How does a small protein grip a surface that mixes flat, oily patches and exposed backbone with charged side chains? The target here, a bacterial CoA-binding domain-containing protein, poses that problem: a binder must fit its glycine- and proline-rich loops while accommodating the charges around them. All structures and outcomes below are computed, and none has been measured.

Target sequence: MGEELIKDFLGQKYFAVIGSFRNPGKVAYRILMTLKEKGYVVYPVNPKTKAVEGLVCYASIKDIPAQIDVADMVTPPAITEKIVRECREKGIKRVWFQPGAESEEAVKFCDENGIKSVHGICLMAKASNAGARP

Starting binder, 81 residues: GEEERRRLERERRELLEKIMAFLPRKALNQADPADFPPYASDASEAEKRRDQERRARTRKELVVEEAELQRQTAELARKMQ

The predicted pose of the binder on its target:
């Protein structure tokens, strides 16, 4: 996968993380905290969660009152396929599908709508290894 | 020596990356409905069948991959003793 593409994504600032935050063992929870600790501005998204570690959690990506640089998908593929359409509507140009979140349909949708995407690579593996900070 | 230590450290990092990719795949394949409330409730029967078939195929792949990662982890641990 393109190393320059990953560098581009990790060089951004405003990240939405879509997934489950029910407890600290959840992948989305760990990604959210890793990004926050590295200095990124993070927006957790889950329709049944009100807050995560003092951060407002939004019911949908469209409810976030900020421009988002990267949407990080930690959702089953069927749900991911619905959410990428919301990403286009919000003007998000970068989607990172965590391993297992992507589908051929979701990746194709990104390609067809000018949305850069990464899949098959865990964000935590690249952010932690690089030690990068915005 | 030092060359072997560097090689084992690279091998360890590569294995950790594989494990870090494996764990979310397993978690999402085993999706707990409490984690992912319905984002839309009007999926067609064809969409539901496609999703069910995809999840079943992925589960079979995960069983094989988990066994291989366990084997690689044990082998690396022996090399690093």
């Amino acid at each position: 996968m393109g190393e320059e593409l990953i560098k581009d994504f990790l060089g951004q600032k405003y990240f939405a993380v879509i997934g489950s935050f029910r407890n600290p063992g959840k992948v989305a929870y760990r990604i959210l905290m890793t990004l926050k600790e590295k200095g990124y501005v993070v927006y957790p998204v889950n329709p049944k969660t009100k807050a995560v570690e003092g951060l407002v959690c939004y019911a949908s990506i469209k409810d976030i009152p900020a421009q988002i640089d990267v949407a990080d998908m930690v959702t089953p593929p069927a749900i991911t396929e619905k959410i990428v359409r919301e990403c286009r509507e919000k003007g998000i140009k970068r989607v990172w599908f965590q391993p297992g979140a992507e589908s051929e349909e979701a990746v194709k949708f990104c390609d067809e709508n000018g949305i850069k995407s990464v899949h098959g690579i865990c964000l935590m593996a690249k952010a932690s290894n690089a030690g990068a900070r915005p | 020596g030092e060359e072997e230590r560097r090689r084992l450290e690279r091998e360890r990092r590569e294995l950790l990356e594989k494990i870090m990719a494996f764990l979310p795949r397993k978690a999402l394949n085993q999706a707990d409905p409490a984690d992912f409330p319905p984002y839309a409730s009007d999926a067609s029967e064809a969409e539901k069948r496609r999703d069910q078939e995809r999840r079943a195929r992925t589960r079979k792949e995960l069983v094989v991959e988990e066994a291989e990662l366990q084997r690689q982890t044990a082998e690396l641990a022996r090399k690093m003793q």

The binder presents two helices and the loop between them. Each trial is compared with the reference, the best design so far. Mutated residues always belong to the binder, and the partners they touch belong to the target.

Pro24 touches the target's Val27 and Pro99, Ala34 has no steady partner, and Arg50 forms salt bridges with Glu81 and Glu105. What comes of alanine in place of Pro24, serine in place of Ala34 and glutamate in place of Arg50?

Prediction: Binding stays about the same. Ala24 keeps only Pro99 and Glu50 loses the salt bridges, while Ser34 gains a backbone hydrogen bond with the target's Lys48. Gains and losses may cancel.

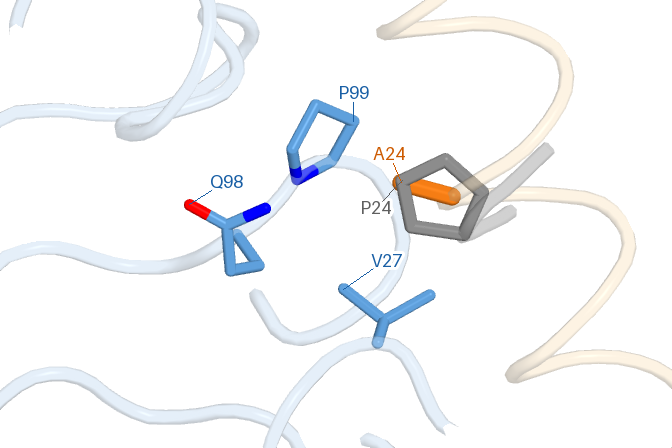
Alanine in place of Pro24 near Val27, Gln98 and Pro99, with the old side chain gray, the new one orange and target residues blue. Each close-up shows one of several predicted models, with close polar atoms joined by dashes; the text counts only contacts that most of the models share.

From the same start, what about valine in place of Pro24, serine in place of Ala34 and asparagine in place of Ala40, which also lacks a partner?

Prediction: This design is expected to be a stronger binder and becomes the reference, carrying all three mutations forward. Val24 keeps Val27 and Pro99 and adds Cys122, Ser34 again bonds to Lys48, and Asn40 grazes Ile79. The binder's Arg25 loses its backbone bond to Pro99. Branched, nonpolar valine plausibly suits this oily patch, though no mutation is isolated.

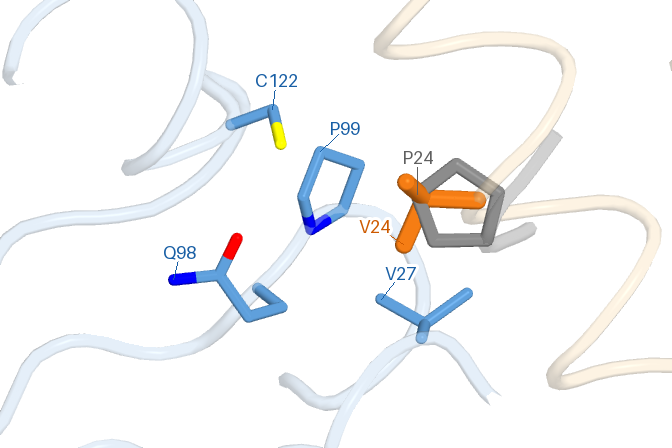
Valine in place of Pro24, with target Val27, Gln98, Pro99 and Cys122.

Pro38 rests against the target's Pro47, whereas Ala46 and Ala56 have no steady partners. How does the binder fare with leucine in place of Pro38, glutamate in place of Ala46 and arginine in place of Ala56?

Prediction: Little changes, and the reference stands. Leu38 only brushes Pro47, and neither new charge finds a partner.

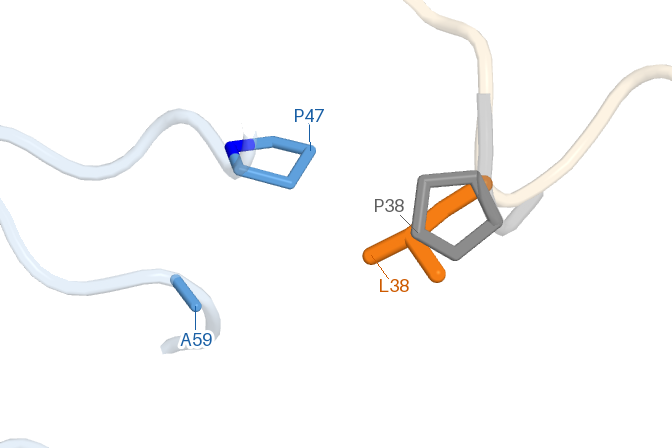
Leucine in place of Pro38, with target Pro47 and Ala59.

Asp51 touches the target's Ala78, and Glu66 makes no contact. What if leucine in place of Pro38 comes with glutamate in place of Asp51 and lysine in place of Glu66?

Prediction: The design should bind about as well as the reference. Leu38 leaves Pro47 and Lys66 touches nothing. Glu51 keeps Ala78, suggesting room for a longer acid.

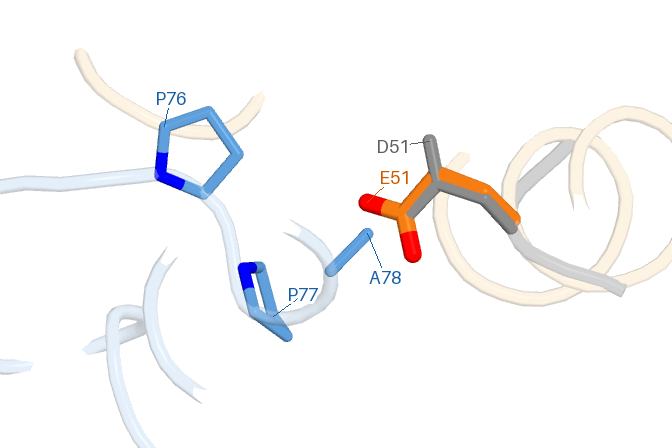
Glutamate in place of Asp51, with target Pro76, Pro77 and Ala78.

Asp42 lightly touches the target's Lys82. What follows from asparagine in place of Asp42, along with leucine in place of Pro38?

Prediction: Binding is essentially unchanged. Leu38 holds Pro47, and the binder's Arg25 regains its backbone bond to Pro99. Asn42 loses Lys82, a contact that probably contributes little.

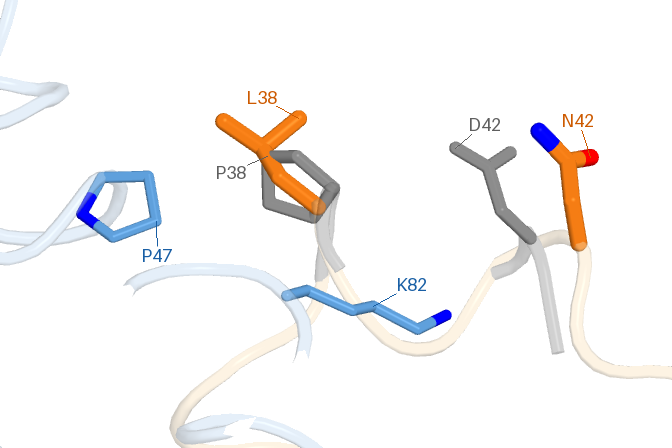
Leucine in place of Pro38 and asparagine in place of Asp42, with target Pro47 and Lys82.

Leu28, in the first helix, nestles among the target's Val74, Thr75, Gly100 and Ala101. What happens with tyrosine in place of Leu28 and leucine in place of Asp51, the neighbor of Ala78?

Prediction: The design is predicted to bind far worse. Tyr28 hydrogen-bonds to the backbone of Thr75 and reaches Pro76 and Pro77 but loses Val74, while Leu51 leaves Ala78. The ring may be too bulky to sit as leucine does, although either mutation could be responsible.

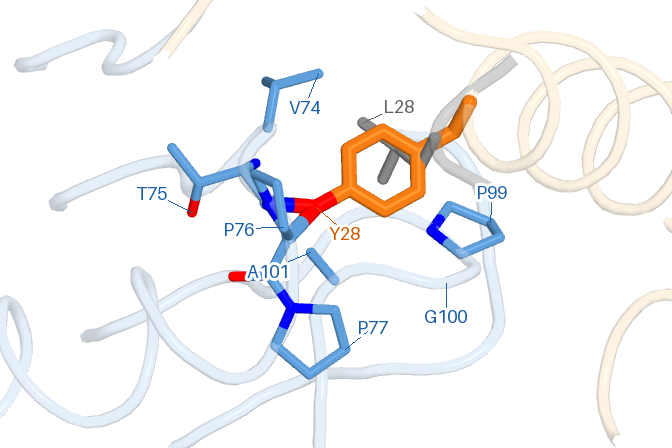
Tyrosine in place of Leu28, with target residues including Val74, Thr75, Gly100 and Ala101.

Asp35 has a salt bridge with the target's Arg22 and a backbone hydrogen bond with Asn46. Arg54 touches Pro77 and pairs with Glu81, and Asp42 skims Lys82. What is the effect of arginine in place of Asp35, glutamate in place of Asp42 and isoleucine in place of Arg54?

Prediction: A weaker binder is expected. Arg35 brings a positive charge close to Arg22, Ile54 keeps Pro77 but cannot pair with Glu81, and Glu42 has no partner. The binder's Ser34 also loses its bond. Repulsion and the missing salt bridges are likely causes.

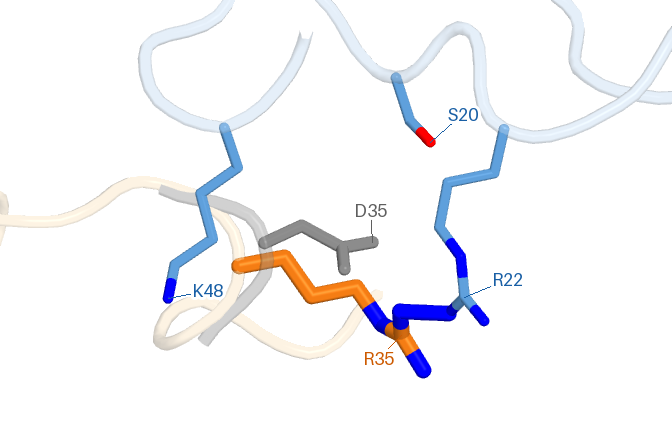
Arginine in place of Asp35, with target Ser20, Arg22 and Lys48.

Neither Gln30 nor the binder's own Lys48 has a steady target contact. What about lysine in place of Gln30 and arginine in place of Lys48?

Prediction: No real difference emerges, probably because both new side chains also stay clear of the target.

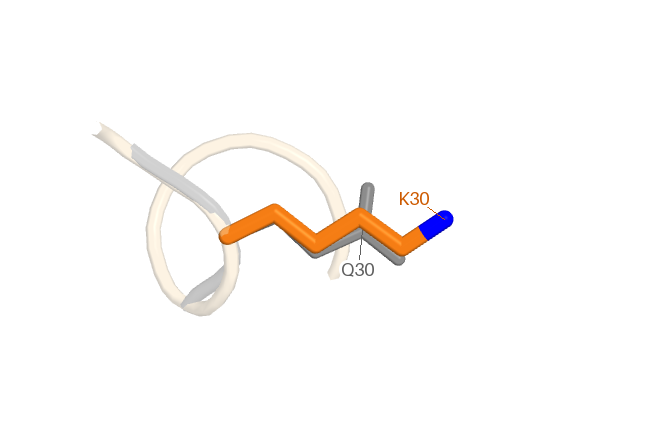
Lysine in place of Gln30, with no target residue close enough to draw.

What does leucine in place of Pro38, the neighbor of target Pro47, do with only lysine in place of the partnerless Glu66?

Prediction: The design is level with the reference. Neither new residue makes steady contact, so the touch on Pro47 seems dispensable.

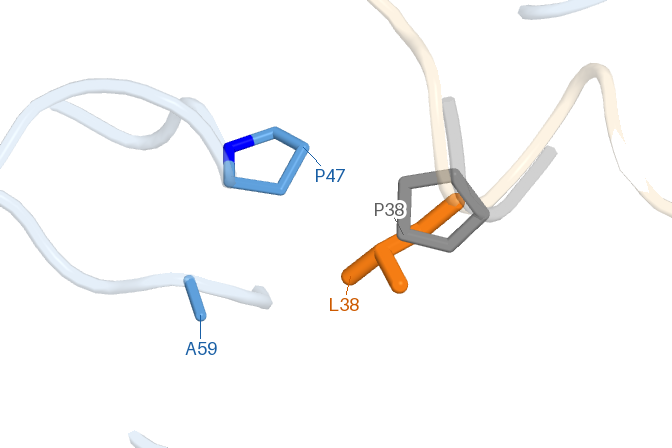
Leucine in place of Pro38, with target Pro47 and Ala59.

And leucine in place of Pro38 with glutamate in place of Gln52, another residue without a partner?

Prediction: Binding again holds steady. Leu38 simply takes over the contact with Pro47, and Glu52 touches nothing.

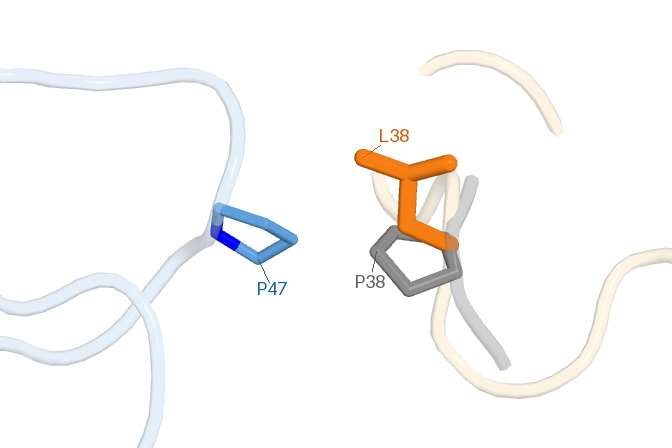
Leucine in place of Pro38, with target Pro47.

Met20 lies against the target's Cys122, Met124 and Ala125, while Asp35 holds Arg22 and Asn46. What results from tyrosine in place of Met20 and glycine in place of Asp35?

Prediction: This variant is predicted to bind worse. Tyr20 keeps only Cys122, which the binder's Val24 loses. Gly35 gives up the salt bridge and backbone bond, merely grazing Asn46, Pro47 and Lys48. Flexible methionine may fit better than a rigid ring, and both trials that remove Asp35 suffer, though neither isolates it.

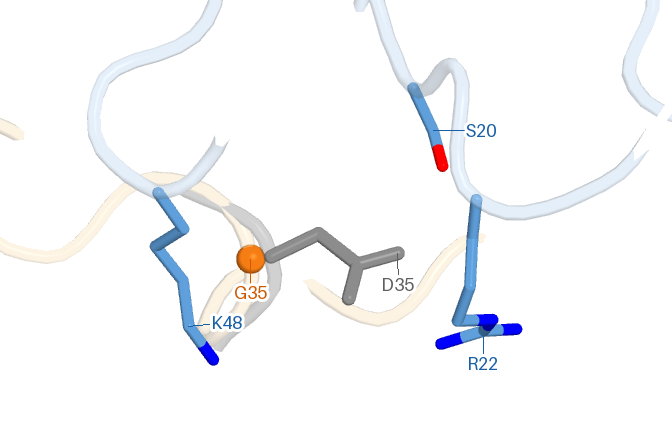
Glycine in place of Asp35, with target Ser20, Arg22 and Lys48.

Phe36 sits among the target's Gly19, Thr75, Pro76 and Ile79, and Arg55 has no partner. How do leucine in place of Phe36 and lysine in place of Arg55 fare?

Prediction: They leave binding much as it is. Leu36 loses Thr75 but keeps the others, touches Ser20 and makes a backbone hydrogen bond with the target's Lys48. Lys55 stays free. An aromatic ring seems unnecessary here.

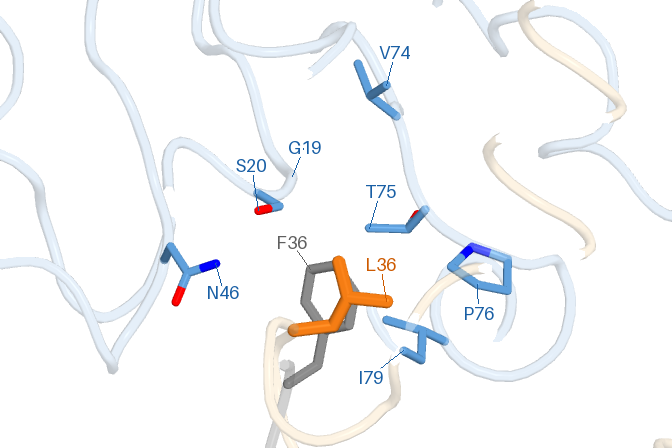
Leucine in place of Phe36, with target residues including Gly19, Ser20, Pro76 and Ile79.

Ala21 touches the target's Pro99, and Pro37 touches its Pro47 and Lys48. What about glutamate in place of Ala21, glutamine in place of Pro37 and leucine in place of the unengaged Arg55?

Prediction: The result is comparable to the reference. Glu21 keeps Pro99, Gln37 holds its partners only faintly, and Leu55 finds none. These positions appear tolerant.

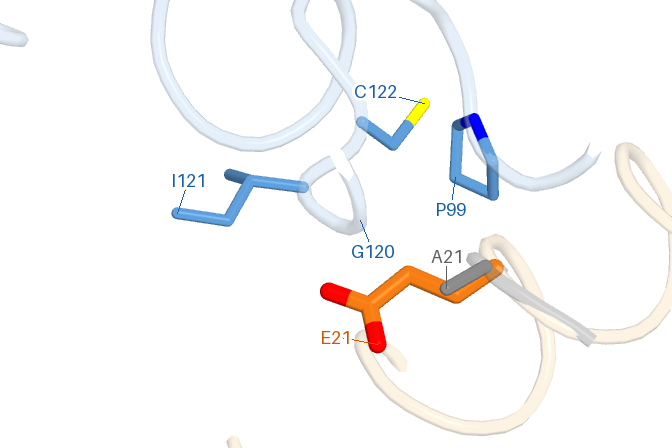
Glutamate in place of Ala21, with target Pro99, Gly120, Ile121 and Cys122.

With Leu28 against the target's Val74, Thr75, Gly100 and Ala101, and Asp51 against Ala78, what do phenylalanine in place of Leu28 and histidine in place of Asp51 bring?

Prediction: The design is expected to be a much weaker binder. Phe28 keeps those partners and adds Pro99, and His51 adds Pro77, though the binder's Ser34 loses its bond. The contacts hardly explain so large a drop; crowding by the rings is one possibility.

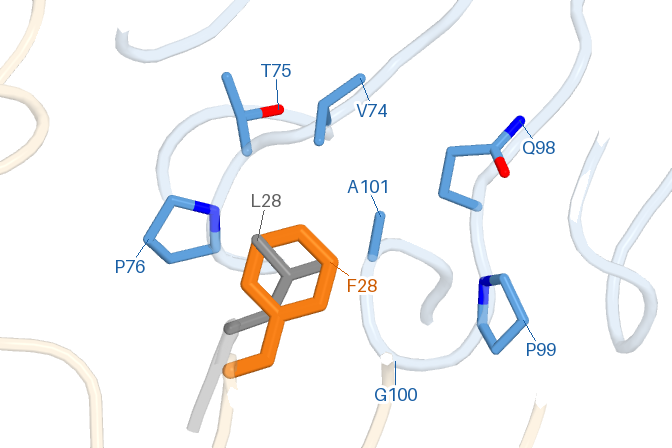
Phenylalanine in place of Leu28, with target residues including Val74, Thr75, Pro99 and Gly100.

Pro38 touches the target's Pro47, and Ser41 has no partner. What happens with leucine in place of Pro38 and proline in place of Ser41?

Prediction: The design is predicted to bind better and becomes the reference, with both mutations kept. Leu38 now meets the target's Lys82, Ile83 and Glu86, making a backbone hydrogen bond with Lys82. The binder's Pro37 reaches Ile18 and its Glu47 pairs with Lys82, while its Tyr39 loses Lys82 and Ile83. Pro41 touches nothing, but since Leu38 brings no gain in earlier trials, this proline may reshape the loop and reposition the leucine.

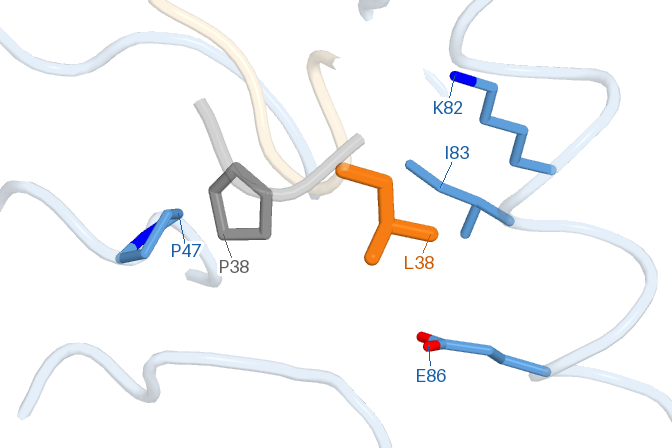
Leucine in place of Pro38, with target Pro47, Lys82, Ile83 and Glu86.

Leu28 keeps its seat by the target's Val74 and Gly100, Phe36 touches Gly19, Ser20, Thr75, Pro76 and Ile79, and Glu47 pairs with Lys82. What follows from tyrosine in place of Leu28, tryptophan in place of Phe36 and aspartate in place of Glu47?

Prediction: Far worse binding is expected. Tyr28 hydrogen-bonds to the backbone of Val74 and Thr75, but Trp36 retains only Thr75 and the shorter Asp47 loses Lys82. Every trial with a ring at binder position 28 fares much worse, even here with Asp51 intact, which suggests limited room. Tryptophan may also be too large.

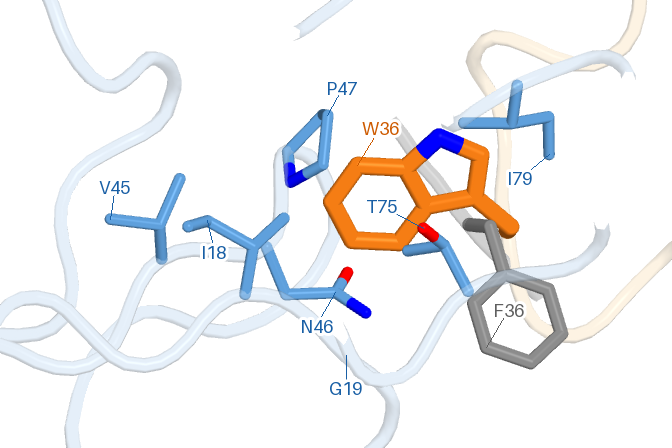
Tryptophan in place of Phe36, with target residues including Gly19, Thr75 and Ile79.

The best design overall carries Val24, Ser34, Leu38, Asn40 and Pro41. It is predicted to bind far better than the start, with a confidently modelled interface.

Final binder: GEEERRRLERERRELLEKIMAFLVRKALNQADPSDFPLYNPDASEAEKRRDQERRARTRKELVVEEAELQRQTAELARKMQ

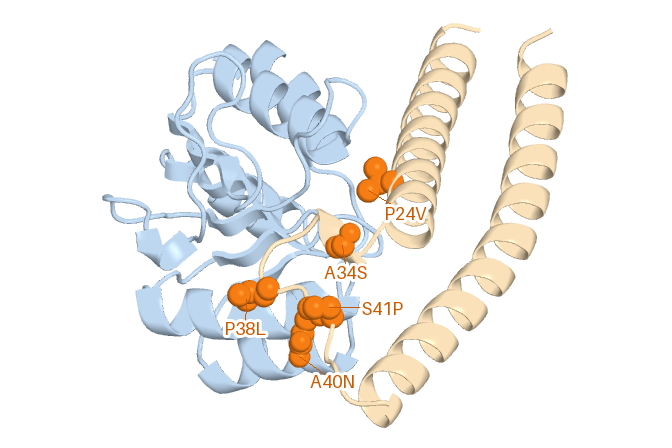
The final complex, with the target pale blue, the binder pale orange and side chains that differ from the start as orange spheres.

What does this target want from a binder? The predictions favor nonpolar, nonaromatic side chains along the first helix: Met20 against the target's Cys122, Met124 and Ala125, Val24 against Val27 and Pro99, and Leu28 between Val74 and Gly100. In the loop, they favor Ser34 bonding to the target's Lys48, an acid at 35 facing Arg22, phenylalanine or leucine at 36, and Leu38 together with Pro41. On the second helix, the favored design pairs Glu47 with the target's Lys82, and Arg50 and Arg54 with Glu81.

Since mutations come in groups, the warnings are inferences. The predictions disfavor aromatic rings at binder position 28 most strongly, then removal of the acid at 35, and possibly tyrosine at 20 and tryptophan at 36. Changing charges away from the interface makes little predicted difference.